# Side-chain changes in a minibinder against acylphosphatase

The target was acylphosphatase from Actinomycetes.

Target sequence: MIDVIRRRALVSGVVQGVGFRFSTEGEADRIGVAGFVRNLPDGRVEVEVEGEPHDIEKLLTWLRDGGPSSARVDSVEIDEQDPTGASDFETR

Starting binder sequence: QFDLAELEYMLQELVKFGEISEEELEKILEDENVILKMSMVYEDENGNEVIQPVQLPGDDFEFPENYRIVAAQADYREEGDKTIYFLDYKLERQ

All structures described here, and all gains, losses and neutral effects, were computed rather than measured.

## 1. Positions 49, 51, 73 and 77

Applied to the starting binder, the first baseline, leucine in place of Glu49, threonine in place of Ile51, aspartate in place of Gln73 and valine in place of Arg77 were predicted to be highly detrimental to binding.

Leu49 touched the target's Ser23 but could not hydrogen-bond to it as glutamate had. Thr51 took over that bond while losing contact with the target's Ser70. Gln73 had reached the target's Arg21, Phe22, Thr91 and Arg92, whereas the shorter Asp73 made only a salt bridge to Arg21. Val77 gave up marginal contacts. The binder's Asp75 also lost its links to the target's Arg21 and Asn39, perhaps through competition with the new aspartate, although no single change could be blamed.

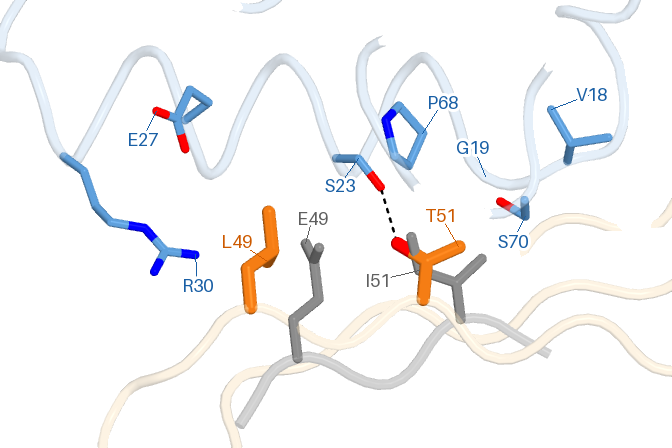
Threonine in place of Ile51 and leucine in place of Glu49 near the target's Ser23, Pro68 and Ser70, with old side chains gray, new ones orange and target residues blue. Throughout, dashed lines are the polar contacts of just the one model drawn; some don't hold up in repeat predictions, and the text doesn't count them.

## 2. Position 53

With valine in place of Pro53, the modelled interface was better than that of the baseline. Proline, in the binder's second strand, had only grazed the target's Gly17 and Ser70, while valine packed against the target's Val18. Valine suits a β-strand and offers a compact nonpolar surface, and either property may have helped. Elsewhere, the binder's Gln73 gained a hydrogen bond to the target's Thr91, and its Ile51 lost contact with the target's Pro68. This mutant became the baseline.

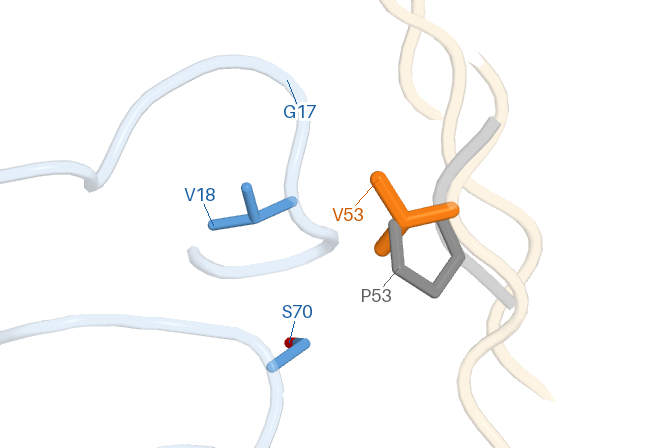
Valine in place of Pro53, with the target's Gly17, Val18 and Ser70.

## 3. Position 72

With valine in place of Ala72, predicted binding stayed about level. Both residues, in the third strand, only brushed the target's Phe22, so the extra bulk apparently found no use. The neighbouring Gln73 lost its new hydrogen bond to the target's Thr91 at no evident cost. Ala72 was retained.

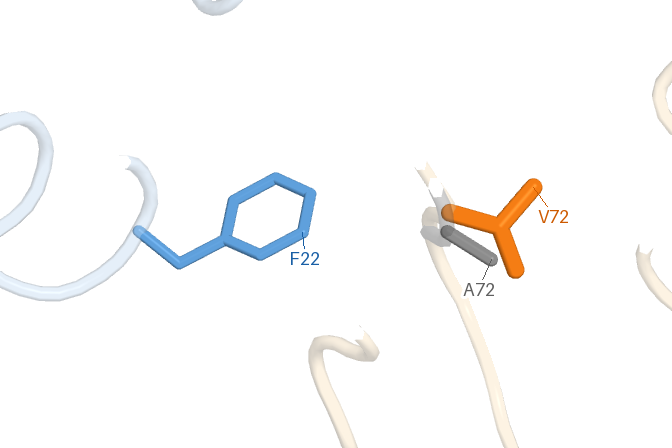
Valine in place of Ala72, with the target's Phe22.

## 4. Position 73

Introduced into the baseline, tryptophan in place of Gln73 produced no net change in computed binding. Glutamine had hydrogen-bonded to the target's Arg21 and Thr91 and packed against them and Phe22. Tryptophan formed none of those bonds but lay against the same residues and Arg92. Its broad ring plausibly recovered in packing what it lost in polar contacts. The change was not kept.

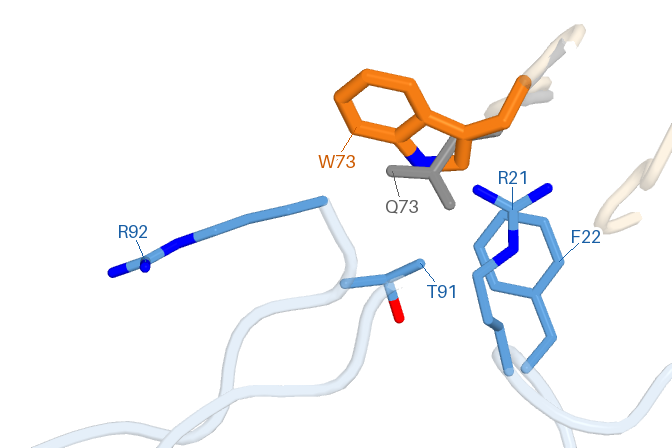
Tryptophan in place of Gln73, with the target's Arg21, Phe22, Thr91 and Arg92.

## 5. Positions 38, 53, 88 and 89

Asparagine in place of Met38, methionine in place of Val53, glutamate in place of Asp88 and valine in place of Tyr89 were together predicted to weaken binding greatly.

The contacts offered little explanation. Glu88, in the fourth strand, preserved the salt bridge to the target's Arg21, and Met53 reached the target's Ser70 as well as Val18. Positions 38 and 89 remained peripheral. The binder's Phe86 slipped off the target's Gly17, and its Gln73 lost a hydrogen bond, but these were modest differences for so large a decline. The baseline stood.

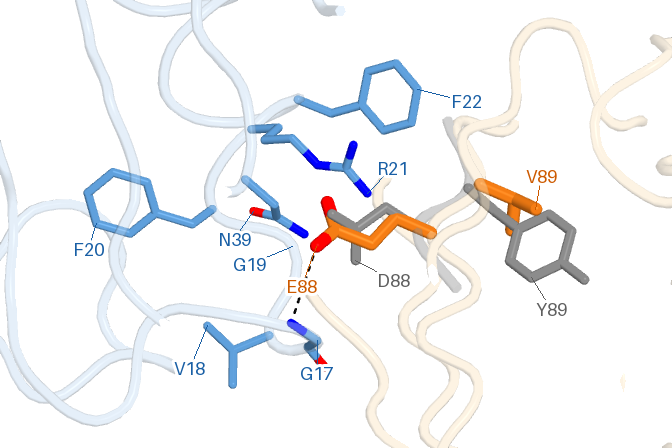
Glutamate in place of Asp88 and valine in place of Tyr89, near the target's Gly19, Arg21 and Phe22.

## 6. Position 88

With tyrosine in place of Asp88, the modelled interface was far worse than the baseline's. Aspartate had formed a salt bridge with the target's Arg21 while lying against Phe22. The mutant could not be placed reliably on the target, so its contacts were unknown. Loss of the charge, crowding by the ring, or both could have been responsible. Asp88 stayed.

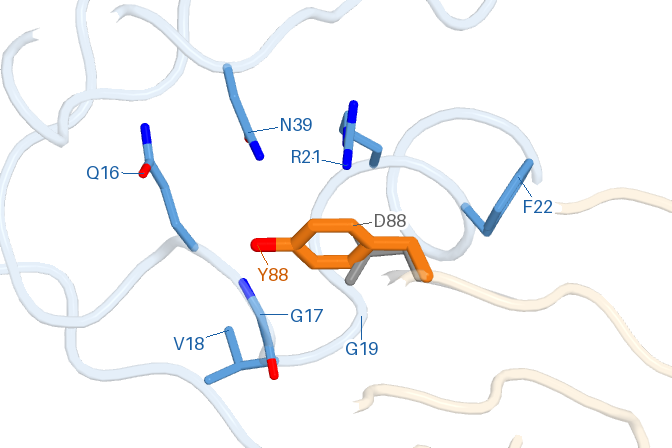
Tyrosine in place of Asp88, laid onto the baseline's pose near the target's Gly19, Arg21 and Phe22.

## 7. Positions 49, 53, 86 and 89

With alanine in place of Glu49, threonine in place of Val53, glutamate in place of Phe86 and histidine in place of Tyr89, predicted binding fell steeply.

Alanine forfeited the hydrogen bond to the target's Ser23. Thr53 still met the target's Val18, and Glu86 still lay on its Gln16 and Gly17, but polar groups now stood where nonpolar ones had been. Covering such groups costs hydration, which may have contributed. His89, like tyrosine, hardly reached the target's Phe22. The effects could not be separated, and none of the changes was kept.

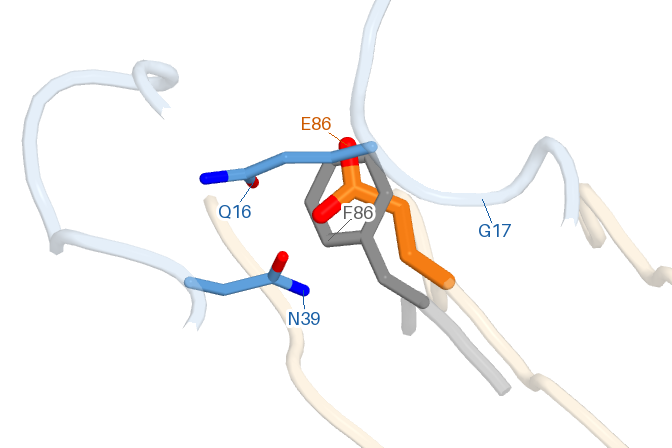
Glutamate in place of Phe86, with the target's Gln16, Gly17 and Asn39.

## 8. Position 88

Introduced into the baseline, asparagine in place of Asp88 produced a large loss in computed binding. Asparagine still packed against the target's Phe22, but the salt bridge to Arg21 was gone. Because the two side chains are nearly the same size, this comparison pointed to the negative charge as the important feature. Glutamate had preserved that charge in mutant 5, but the accompanying changes had obscured its own effect. Aspartate was retained.

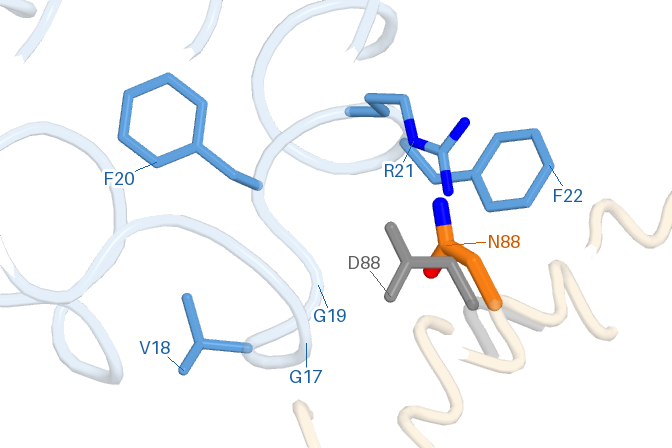
Asparagine in place of Asp88, near the target's Gly19, Arg21 and Phe22.

## 9. Positions 39, 53, 73 and 90

Phenylalanine in place of Ser39, alanine in place of Val53, methionine in place of Gln73 and glutamate in place of Lys90 were predicted to be severely detrimental to binding.

No dependable bound structure emerged, so only the old contacts offered clues. The binder's Ser39 had hydrogen-bonded to the backbone of the target's Gly19, which phenylalanine's side chain cannot do. Its Lys90 had formed a salt bridge with the target's Glu25, which glutamate would tend to repel. Alanine offered less surface to the target's Val18, and methionine lacked glutamine's amide. All were discarded.

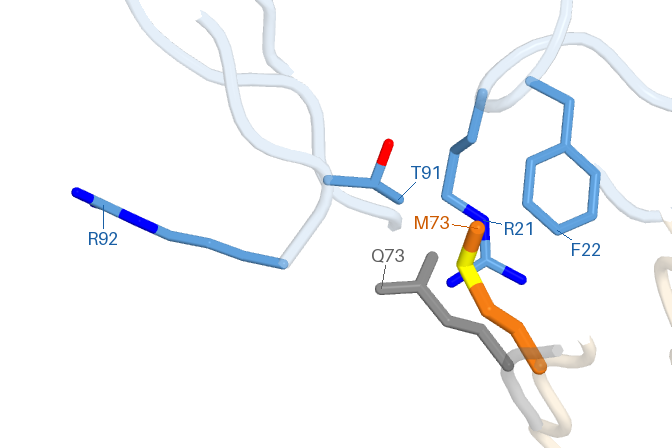
Methionine in place of Gln73, with the target's Arg21, Phe22, Thr91 and Arg92.

## 10. Positions 51, 74, 75 and 77

With leucine in place of Ile51, tyrosine in place of Ala74, proline in place of Asp75 and tyrosine in place of Arg77, the modelled interface was far inferior to the baseline's.

The mutant's placement was again uncertain. Ile51 had rested on the target's Ser70, while Ala74 and Arg77 had been marginal. Asp75 had engaged the target's Arg21 and Asn39. Proline could reproduce neither polar interaction and, lacking a backbone NH, might have disturbed the third strand. That remained a suspicion, and the baseline was unchanged.

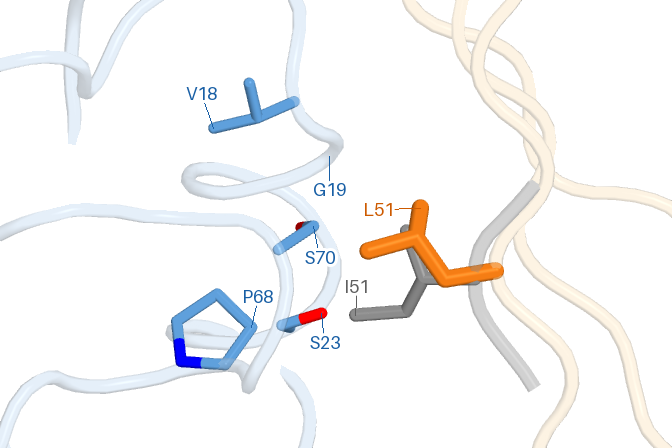
Leucine in place of Ile51, near the target's Ser23, Pro68 and Ser70.

## 11. Positions 38, 58, 59 and 89

With glycine in place of Met38, valine in place of Gly58, glutamate in place of Asp59 and glutamine in place of Tyr89, predicted binding dropped sharply.

The contacts did not account for this. Before and after, positions 38 and 89 only skimmed the target's Gly17 and Phe22, respectively, and loop positions 58 and 59 made no lasting contact. Removing large side chains from strands, or a flexible glycine from a loop, may have unsettled the binder's own fold. The mutant was set aside.

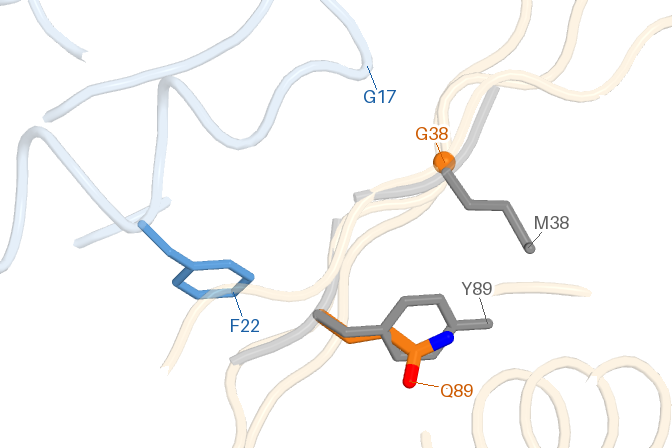
Glycine in place of Met38 and glutamine in place of Tyr89, with the target's Gly17 and Phe22.

## 12. Position 86

Introduced into the baseline, glutamine in place of Phe86 produced a large loss in computed binding. Both residues lay against the target's Gln16 and Gly17, and the only contact lost was a hydrogen bond from the binder's Gln73 to the target's Thr91. Glycine leaves its backbone exposed, and a flat ring probably covered this loop better than a flexible polar chain, a reading consistent with glutamate in mutant 7. Phe86 stayed.

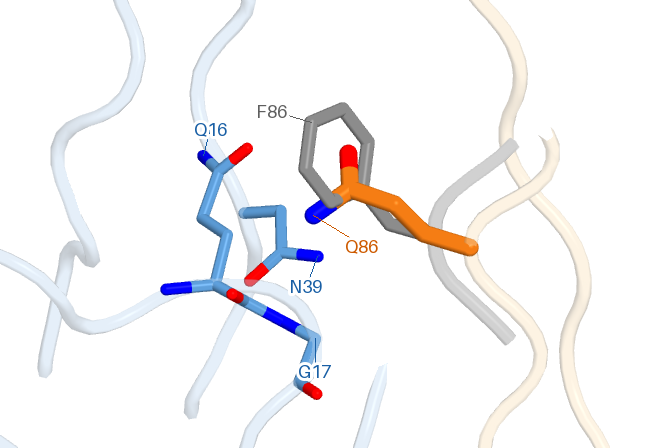
Glutamine in place of Phe86, with the target's Gln16, Gly17 and Asn39.

## 13. Position 89

Applied alone, lysine in place of Tyr89 was predicted to be highly detrimental to binding. Tyrosine had scarcely touched the target's Phe22, yet the mutant had no trustworthy bound arrangement. Neighbouring side chains in a strand point opposite ways, so Tyr89 probably supported the binder from behind while its Asp88 and Lys90 faced the target. Its replacement might also have contributed to the declines in mutants 5, 7 and 11. Tyrosine was retained.

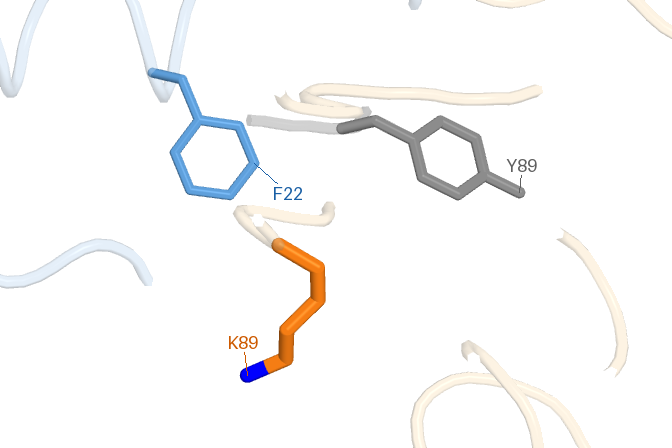
Lysine in place of Tyr89, laid onto the baseline's pose beside the target's Phe22.

## 14. Positions 32, 59, 73 and 75

With proline in place of Glu32, glutamate in place of Asp59, alanine in place of Gln73 and asparagine in place of Asp75, the modelled interface was better than the baseline's.

Ala73 surrendered glutamine's side-chain contacts but hydrogen-bonded through its backbone to the target's Arg21. Asn75 exchanged a salt bridge for a hydrogen bond to that arginine, kept the bond to the target's Asn39 and added one to its Gln16. An amide both donates and accepts hydrogen bonds, which may have suited this polar cluster. The binder's Asp88 now also packed against the target's Arg21, while loop positions 32 and 59 still made no steady contact. No change could be credited alone, and all four entered the new baseline.

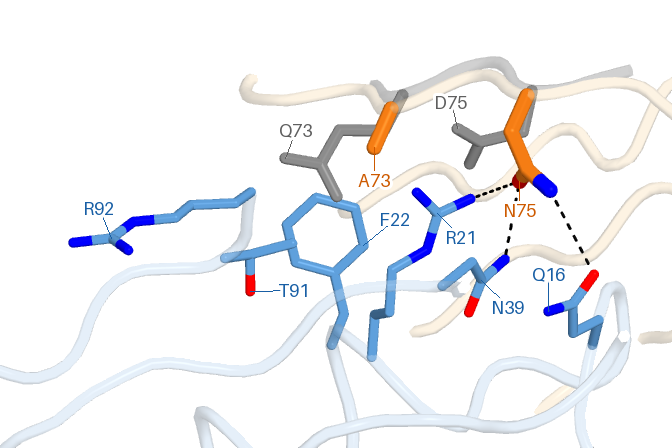
Alanine in place of Gln73 and asparagine in place of Asp75, near the target's Gln16, Arg21, Phe22 and Asn39.

## 15. Position 25

With methionine in place of Leu25, predicted binding held roughly steady. Neither residue, in the binder's second helix, made a persistent contact with the target, and exchanging similar nonpolar side chains there apparently mattered little. Leu25 stayed.

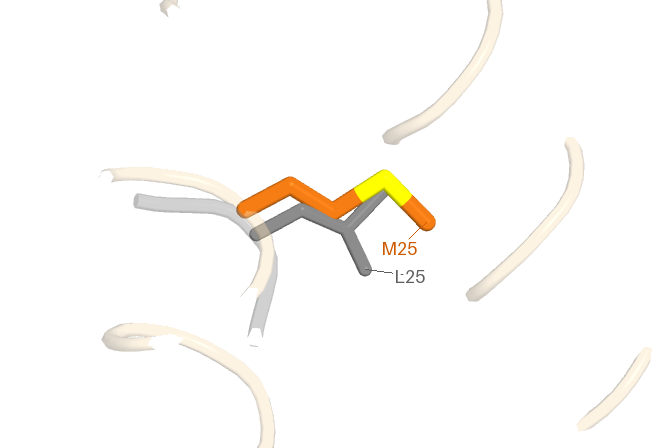
Methionine in place of Leu25, with no target residue near enough to be drawn.

## 16. Positions 71, 73, 77 and 90

Introduced into the baseline, methionine in place of Ala71, glycine in place of Ala73, glutamine in place of Arg77 and arginine in place of Lys90 produced a heavy loss in computed binding.

The new contacts could not be established with confidence. Ala71 and Lys90 had both packed against the target's Phe22, where larger residues might have caused crowding even though arginine preserved the charge. Glycine might have loosened the strand that bonded to the target's Arg21. Arg77 had rested on the target's Gly43. The cause stayed unresolved, and the baseline stood.

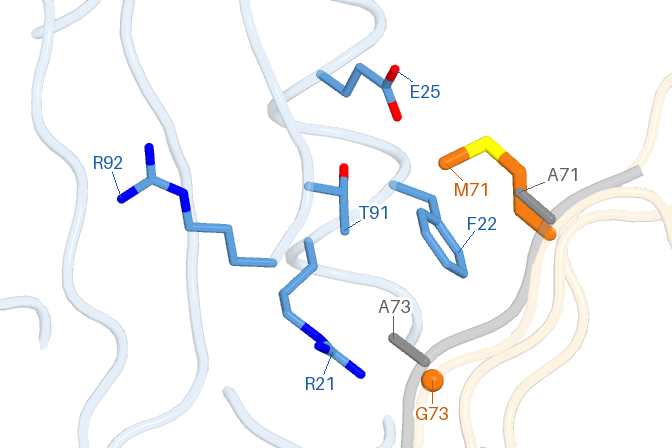
Glycine in place of Ala73 and methionine in place of Ala71, near the target's Arg21, Phe22 and Glu25.

## 17. Position 77

Isoleucine in place of Arg77 was predicted to be neutral for binding. Arginine, in the third strand, had lain against the target's Gly43, while isoleucine only grazed Pro41 nearby. This edge of the interface seemed to need neither the charge nor the reach of arginine. The change was not kept.

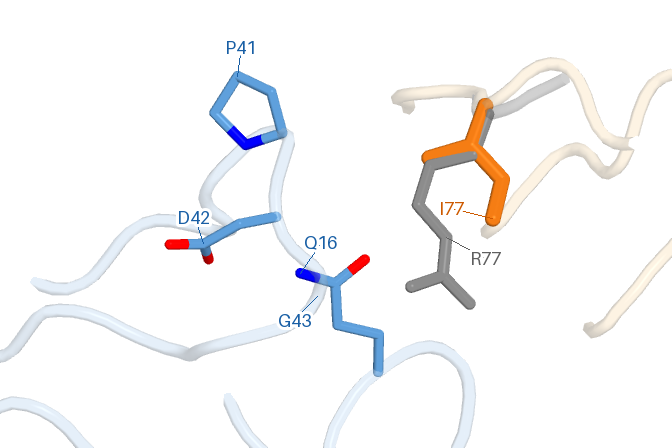
Isoleucine in place of Arg77, with the target's Gln16, Pro41, Asp42 and Gly43.

## The resulting design and the target's preferences

Mutant 14 was the best design overall, with a confidently modelled interface and predicted binding far better than that of the starting binder. It carried valine in place of Pro53, proline in place of Glu32, glutamate in place of Asp59, alanine in place of Gln73 and asparagine in place of Asp75.

Final binder sequence: QFDLAELEYMLQELVKFGEISEEELEKILEDPNVILKMSMVYEDENGNEVIQVVQLPGEDFEFPENYRIVAAAANYREEGDKTIYFLDYKLERQ

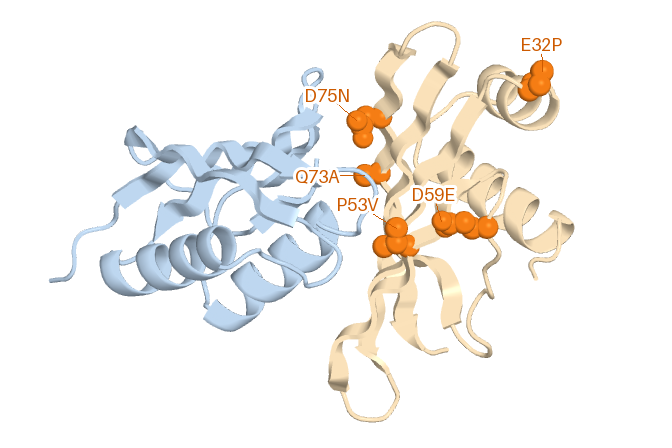
The whole final complex, with the target pale blue, the binder pale orange and side chains that differ from the start as orange spheres.

The predictions favored a binder sheet built around the target's Arg21 and Phe22. The arginine was best served by a negative charge from the binder's Asp88, with hydrogen bonds from Asn75 and the backbone of Ala73. The phenylalanine was met by the binder's Val41, Ala71, Asp88 and Lys90. Along the target's loop from Gln16 to Gly19, the predictions favored an aromatic ring at binder position 86 and a compact nonpolar valine at 53. The binder's Ser39, Glu49 and Lys90 supplied polar partners for the target's Gly19 backbone, Ser23 and Glu25, respectively, and its Ile51 packed against the target's Ser70, although none was tested alone.

Binder positions 25, 72, 73 and 77 each tolerated a substitution. The predictions argued against removing the charge at 88, putting a polar side chain at 86, or treating Tyr89 as dispensable because it made so little contact with the target.